The target was a GIY-YIG nuclease family protein.

Target sequence: MGQSQWYVYLLRGRQRRFYCGITTDLERRVWEHNNDQSRASKCAWACRPLVLVWSTPAESRAEASRIEARIKRLRRPQKQQLVKGELQLKDLTG

Starting nanobody, numbered sequentially along the chain: QVQLQESGGGLVQAGGSLRLSCAASGNRFSLFLIGWYRQAPGKEREFVAAIDRLGYTDYADSVKGRFTISRDNAKNTVYLQMNSLKPEDTAVYYCASGGRYYWGQGTQVTVSS

Modelled complex:
Amino acid sequence: MGQSQWYVYLLRGRQRRFYCGITTDLERRVWEHNNDQSRASKCAWACRPLVLVWSTPAESRAEASRIEARIKRLRRPQKQQLVKGELQLKDLTG
Amino acid sequence: QVQLQESGGGLVQAGGSLRLSCAASGNRFSLFLIGWYRQAPGKEREFVAAIDRLGYTDYADSVKGRFTISRDNAKNTVYLQMNSLKPEDTAVYYCASGGRYYWGQGTQVTVSS
């Protein structure tokens, strides 16, 4: 049976600002934020052009939301460390 | 979906240079950060460099000033020019998109002293 894979994702836009969200379709969601104002978050739209710079699968929507909340609390340098792999998701659980 | 193919690895003497290529298939190449990661035996895969569709680049501190990442949008290809190579640069180099979402198969780089 089909199952939707949830992802947490991090986009980077103008002035290296970050946007974090969750989705079941990374390619579609990144495209929407860049190209379809009616489906984009207001914050992401303002920071176009946006690039997918990090993602991780999650076992459920609830897990994806918990991870998203953790990532949103990171400061910009920490988000950059996440992109570079210098900070790992496992180091954020706690 | 994006598929990635690395090439350009090989054996080179310390101080030498290599140029790696990452050819991407798929028409959504521009949506993704494209990057290089490397993995030495017994170590975790580590970030090397990345470039986005605006040409903005990021580099690991260990390669700044020696490696240059670039992209050719007409060829859907990202290049890693590696200069002043050191034995500690020896690793399998992987191309990745979307910040580790899609991976290539890897290409071996060996730097002899």

All structures and effects on binding described here were computed, not measured.

The first variant, F32I/Y101V, was predicted to bind far worse than the starting design. In that design, F32 in CDR1 packed against target E27 and L52, while Y101 in CDR3 lay against target Y7 and L26 and hydrogen-bonded to Y7. With both rings replaced by smaller aliphatic groups, no reliable complex emerged, and neither substitution could be singled out.

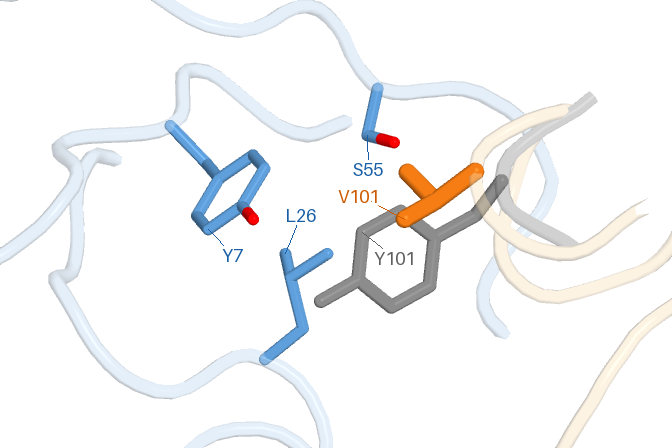
Y101V near target Y7, L26 and S55, with the old side chain gray, the new one orange and target residues blue. Dashes in these pictures mark polar contacts in a single prediction; a bond that most other predictions lack is treated as absent in the text.

Y101T was expected to enhance affinity and became the baseline. Threonine gave up the tyrosine's contacts and hydrogen-bonded to target S55, including its backbone. A short side chain with a hydroxyl, which valine lacks, appeared to suit this strand. Elsewhere, binder R28 gained a salt bridge to target E27 and binder D58 lost one to target R12, among other shifts.

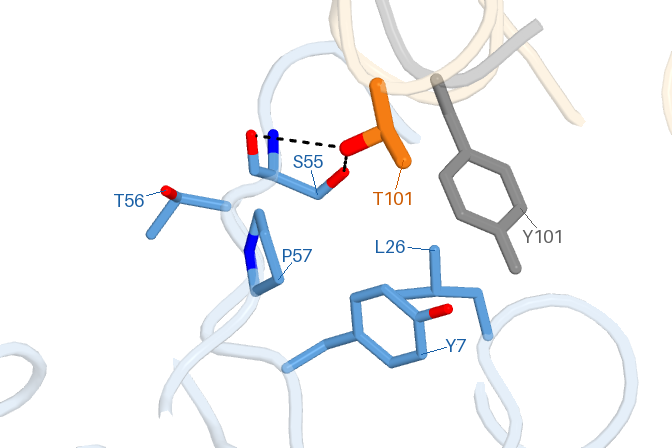
Y101T with target Y7, L26, S55, T56 and P57.

Lengthening a CDR2 acid through D58E was expected to reduce affinity. Aspartate and glutamate both formed a salt bridge with target K84, and glutamate also packed against it. However, binder Y37 lost its packing on K84 and binder L54 its packing on target V51, which may have outweighed new contacts made by binder R53.

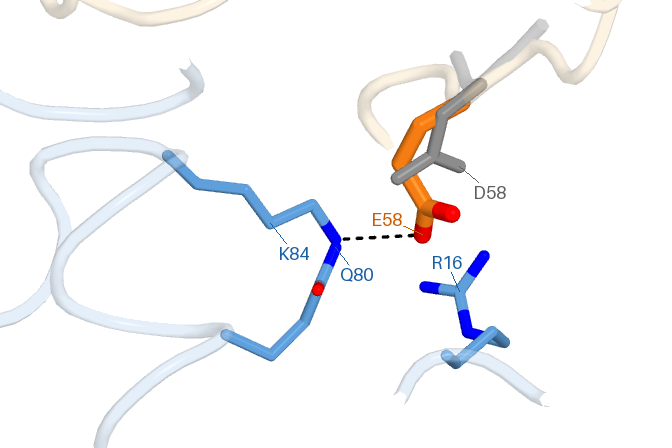
D58E with target R16, Q80 and K84.

With L33V in CDR1, predicted binding was much worse. L33 had paired backbone to backbone with target L52 while its side chain rested on V53. The variant had no dependable pose, suggesting that leucine's length and shape helped seat CDR1 against this strand.

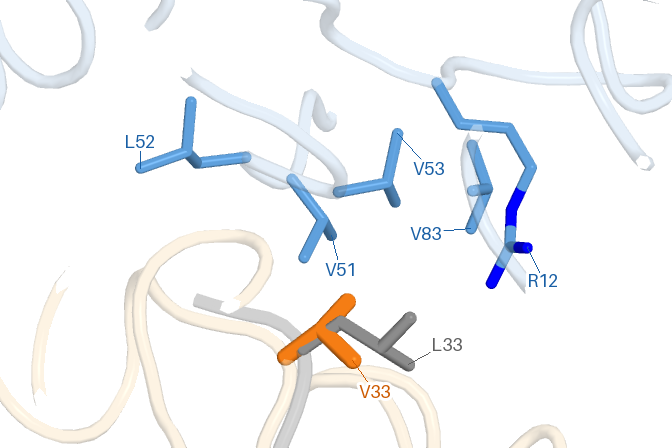
L33V with target R12, V51, L52, V53 and V83.

R100K in CDR3 was expected to reduce affinity sharply. Arginine had hydrogen-bonded to the backbone of target L82 and V83 near the end of a helix, whereas lysine only grazed W54, L82 and G85. Binder T101 also lost its bond to the target S55 backbone. Positive charge alone was evidently no substitute for well-placed hydrogen-bond donors.

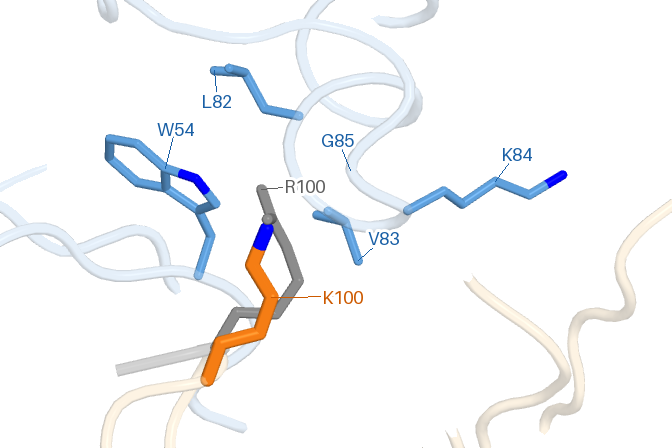
R100K with target W54, L82, V83, K84 and G85.

The L31F/R100Q variant was predicted to bind better and was carried forward as the baseline. In CDR1, phenylalanine kept the backbone bond to target L52 and extended the packing from V30 to W31 and N34 on the same helix, while binder F32 gained contact with target L26. The neutral glutamine preserved the bonds to the target L82 and V83 backbone. The broader aromatic packing was a plausible source of the gain, although neither substitution was tested alone.

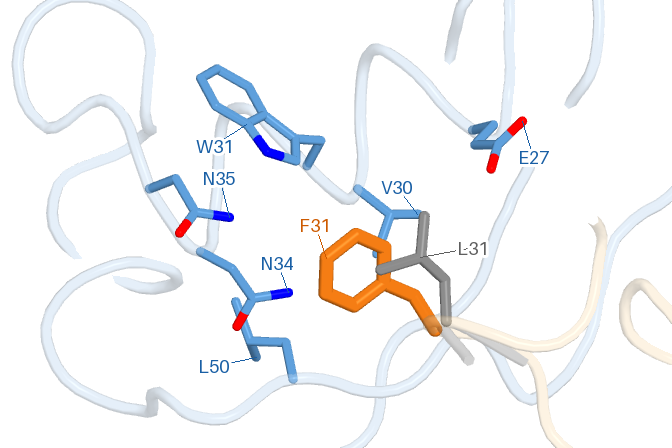
L31F with target E27, V30, W31, N34, N35 and L50.

On this baseline, D58E left predicted affinity essentially unchanged. Glutamate again kept the salt bridge to target K84 and packed against it, this time without losses elsewhere. The longer acid thus offered no advantage in either background.

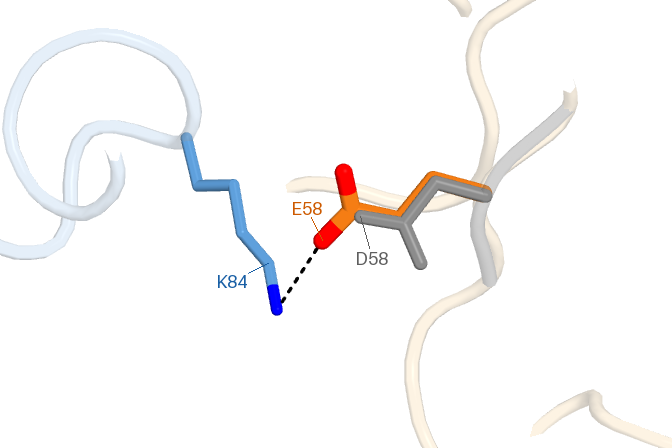
D58E beside target K84.

D52E, also in CDR2, was predicted to bind worse. Both acids formed a salt bridge with target R12 and packed against V51, so the contacts did not explain the difference.

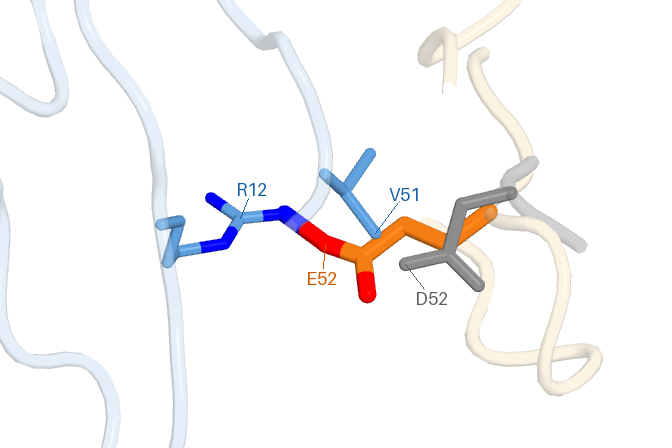
D52E with target R12 and V51.

A large drop in affinity was predicted for L33G/Y56L. Glycine removed the side chain that had covered target V53, and leucine replaced the CDR2 ring that had lain on target R12. No reliable pose remained. The result was consistent with a need for leucine at position 33, but the two effects could not be separated.

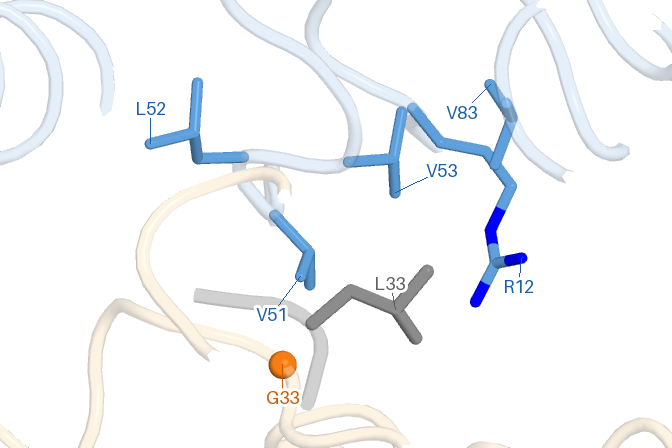
L33G with target R12, V51, L52, V53 and V83.

L33F/L54K was likewise predicted to bind far worse, and its placement on the target was uncertain. A bulky ring replaced the leucine against target V53, and a charged side chain replaced the CDR2 leucine against target P49 and V51. Crowding, the loss of nonpolar packing, or both could have been responsible.

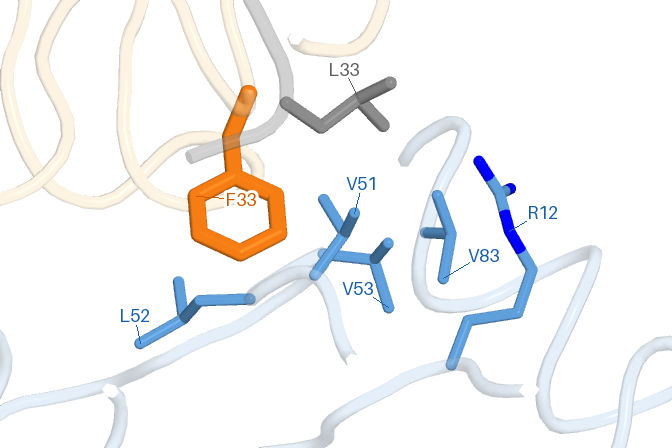
L33F, laid onto the earlier design's pose, with target R12, V51, L52, V53 and V83.

For F31K/G99T, the expected reduction in affinity was severe. F31 had packed on target V30, W31 and N34, and G99 in CDR3 had paired with the backbone of target S55. The variant yielded no trustworthy complex. Lysine may have suited the largely nonpolar helix face poorly, or a branched side chain may have hindered the close approach of the backbones.

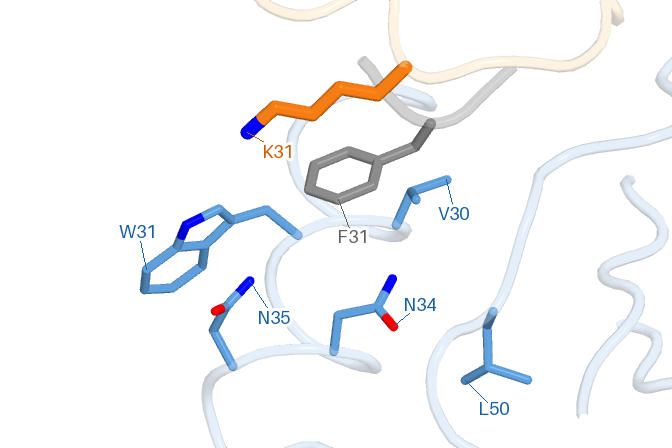
F31K with target V30, W31, N34, N35 and L50.

N27K in CDR1 made no appreciable difference to predicted binding, and asparagine was retained. Both side chains made only marginal contact with target E27, and lysine formed no salt bridge despite its opposite charge.

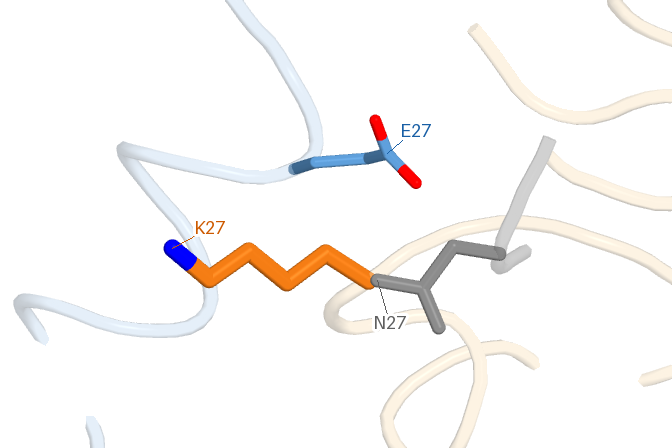
Binder N27K beside target E27.

The F32S/L54G variant was expected to reduce affinity. F32 had packed against target L26, E27 and L52, but serine only brushed V51 and L52. Glycine lost the leucine's hold on target P49 and V51. New packing of binder F29 on target L52 apparently did not make up for the combined loss of nonpolar surface.

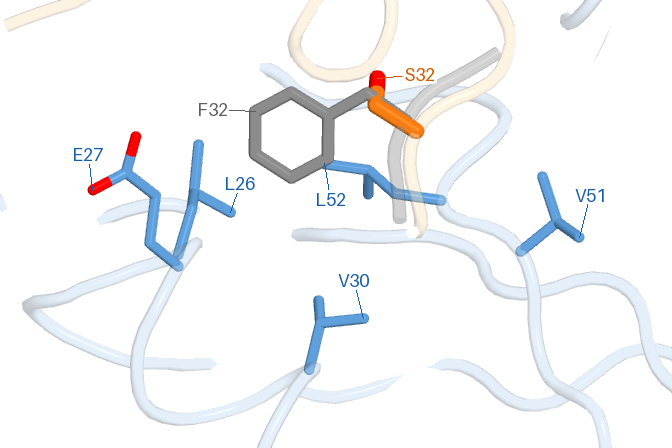
F32S with target L26, E27, V30, V51 and L52.

Q100L was predicted to bind far worse. Leucine, whose side chain cannot form hydrogen bonds, lost those to the target L82 and V83 backbone and lay only loosely near L82 and G85. Binder F32 also lost contact with target L26. Together with the arginine and lysine results, this suggested that the backbone bonds mattered more than charge at position 100.

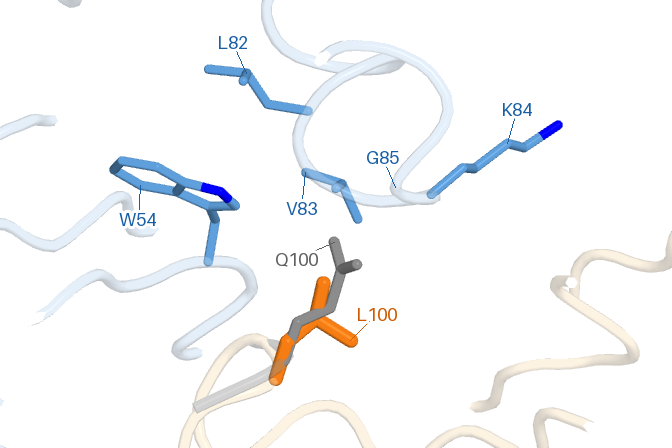
Q100L with target W54, L82, V83, K84 and G85.

Neutralizing the CDR2 acid with D58N was expected to reduce affinity greatly. Asparagine still packed against target K84 but could not form the salt bridge. Because the two side chains are nearly the same size, and glutamate had been better tolerated, the negative charge was the likely requirement.

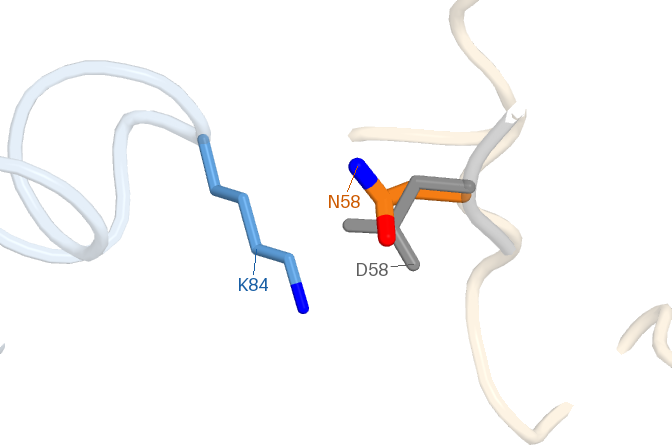
D58N beside target K84.

Predicted binding worsened with Y56K. Tyrosine had packed on target R12, whereas lysine brought a positive charge close to target R16. Lost packing and repulsion from this basic patch probably both contributed.

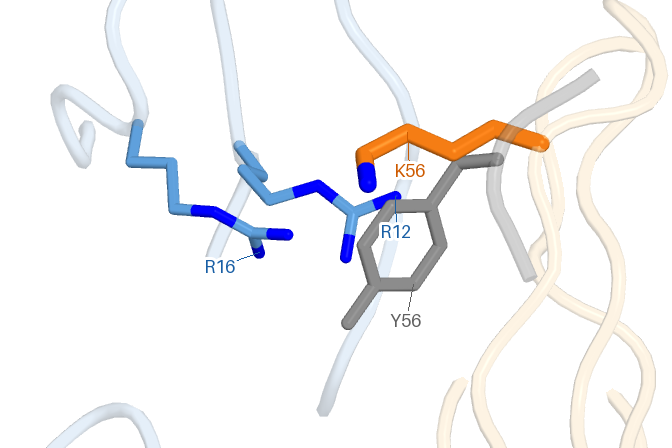
Y56K with target R12 and R16.

Y56H was also expected to reduce affinity. The smaller, more polar ring kept no consistent contact with the target, suggesting that tyrosine's broad face was better suited to lying against an arginine.

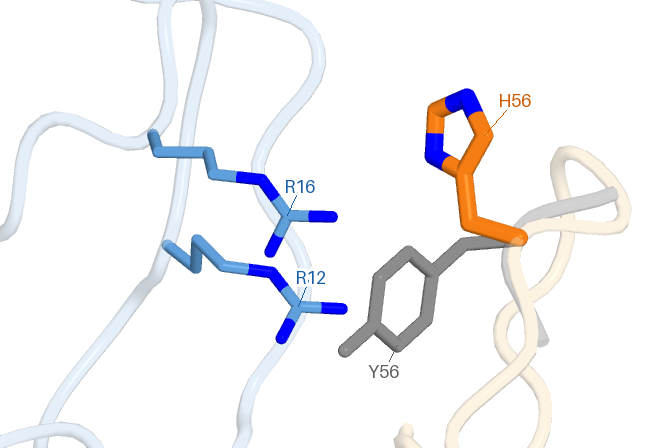
Y56H with target R12 and R16.

N27H was predicted to bind better and became the baseline. Histidine both hydrogen-bonded to target E27 and packed against it. Its rigid ring may have presented a donor to the acid in a way that neither the short asparagine nor the flexible lysine had.

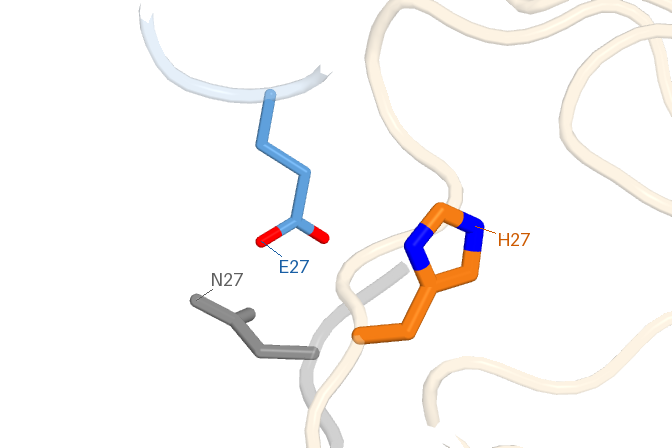
Binder N27H beside target E27.

The best design overall carried N27H/L31F/R100Q/Y101T. It was predicted to bind far better than the starting nanobody, with a confidently modelled interface.

Final sequence: QVQLQESGGGLVQAGGSLRLSCAASGHRFSFFLIGWYRQAPGKEREFVAAIDRLGYTDYADSVKGRFTISRDNAKNTVYLQMNSLKPEDTAVYYCASGGQTYWGQGTQVTVSS

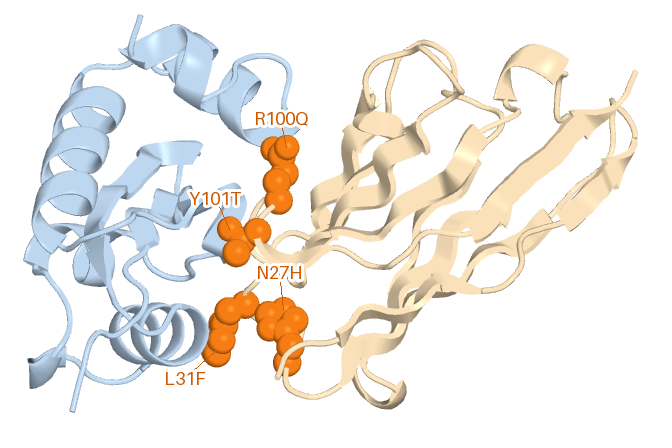
The whole final complex, with the target pale blue, the binder pale orange and side chains that differ from the start as orange spheres.

Overall, the predictions favored a binder that paired its backbone with a target strand, through F31 and L33 to target L52 and through G98 and G99 to target S55, and surrounded this pairing with nonpolar packing. Aromatic rings at binder positions 31 and 32 covered the helix from target L26 to N34, while leucines at 33 and 54 covered target V53, V51 and P49. Evidence for positions 31, 32, 54 and 99 came only from paired substitutions, but every variant that replaced L33 lost its pose.

The favored polar contacts were specific. Binder H27 bonded to target E27, a glutamine or arginine at 100 bonded to the backbone of target L82 and V83, and the small hydroxyl side chain of T101 engaged target S55. The target's basic residues were best met by aspartate at 52 for R12, an acid at 58 (preferably aspartate) for K84, and tyrosine at 56 for R12 and R16. The predictions disfavored shrinking the nonpolar side chains at 32, 33 and 54, placing lysine or leucine at 100, lengthening D52, neutralizing D58, and putting lysine or histidine at 56.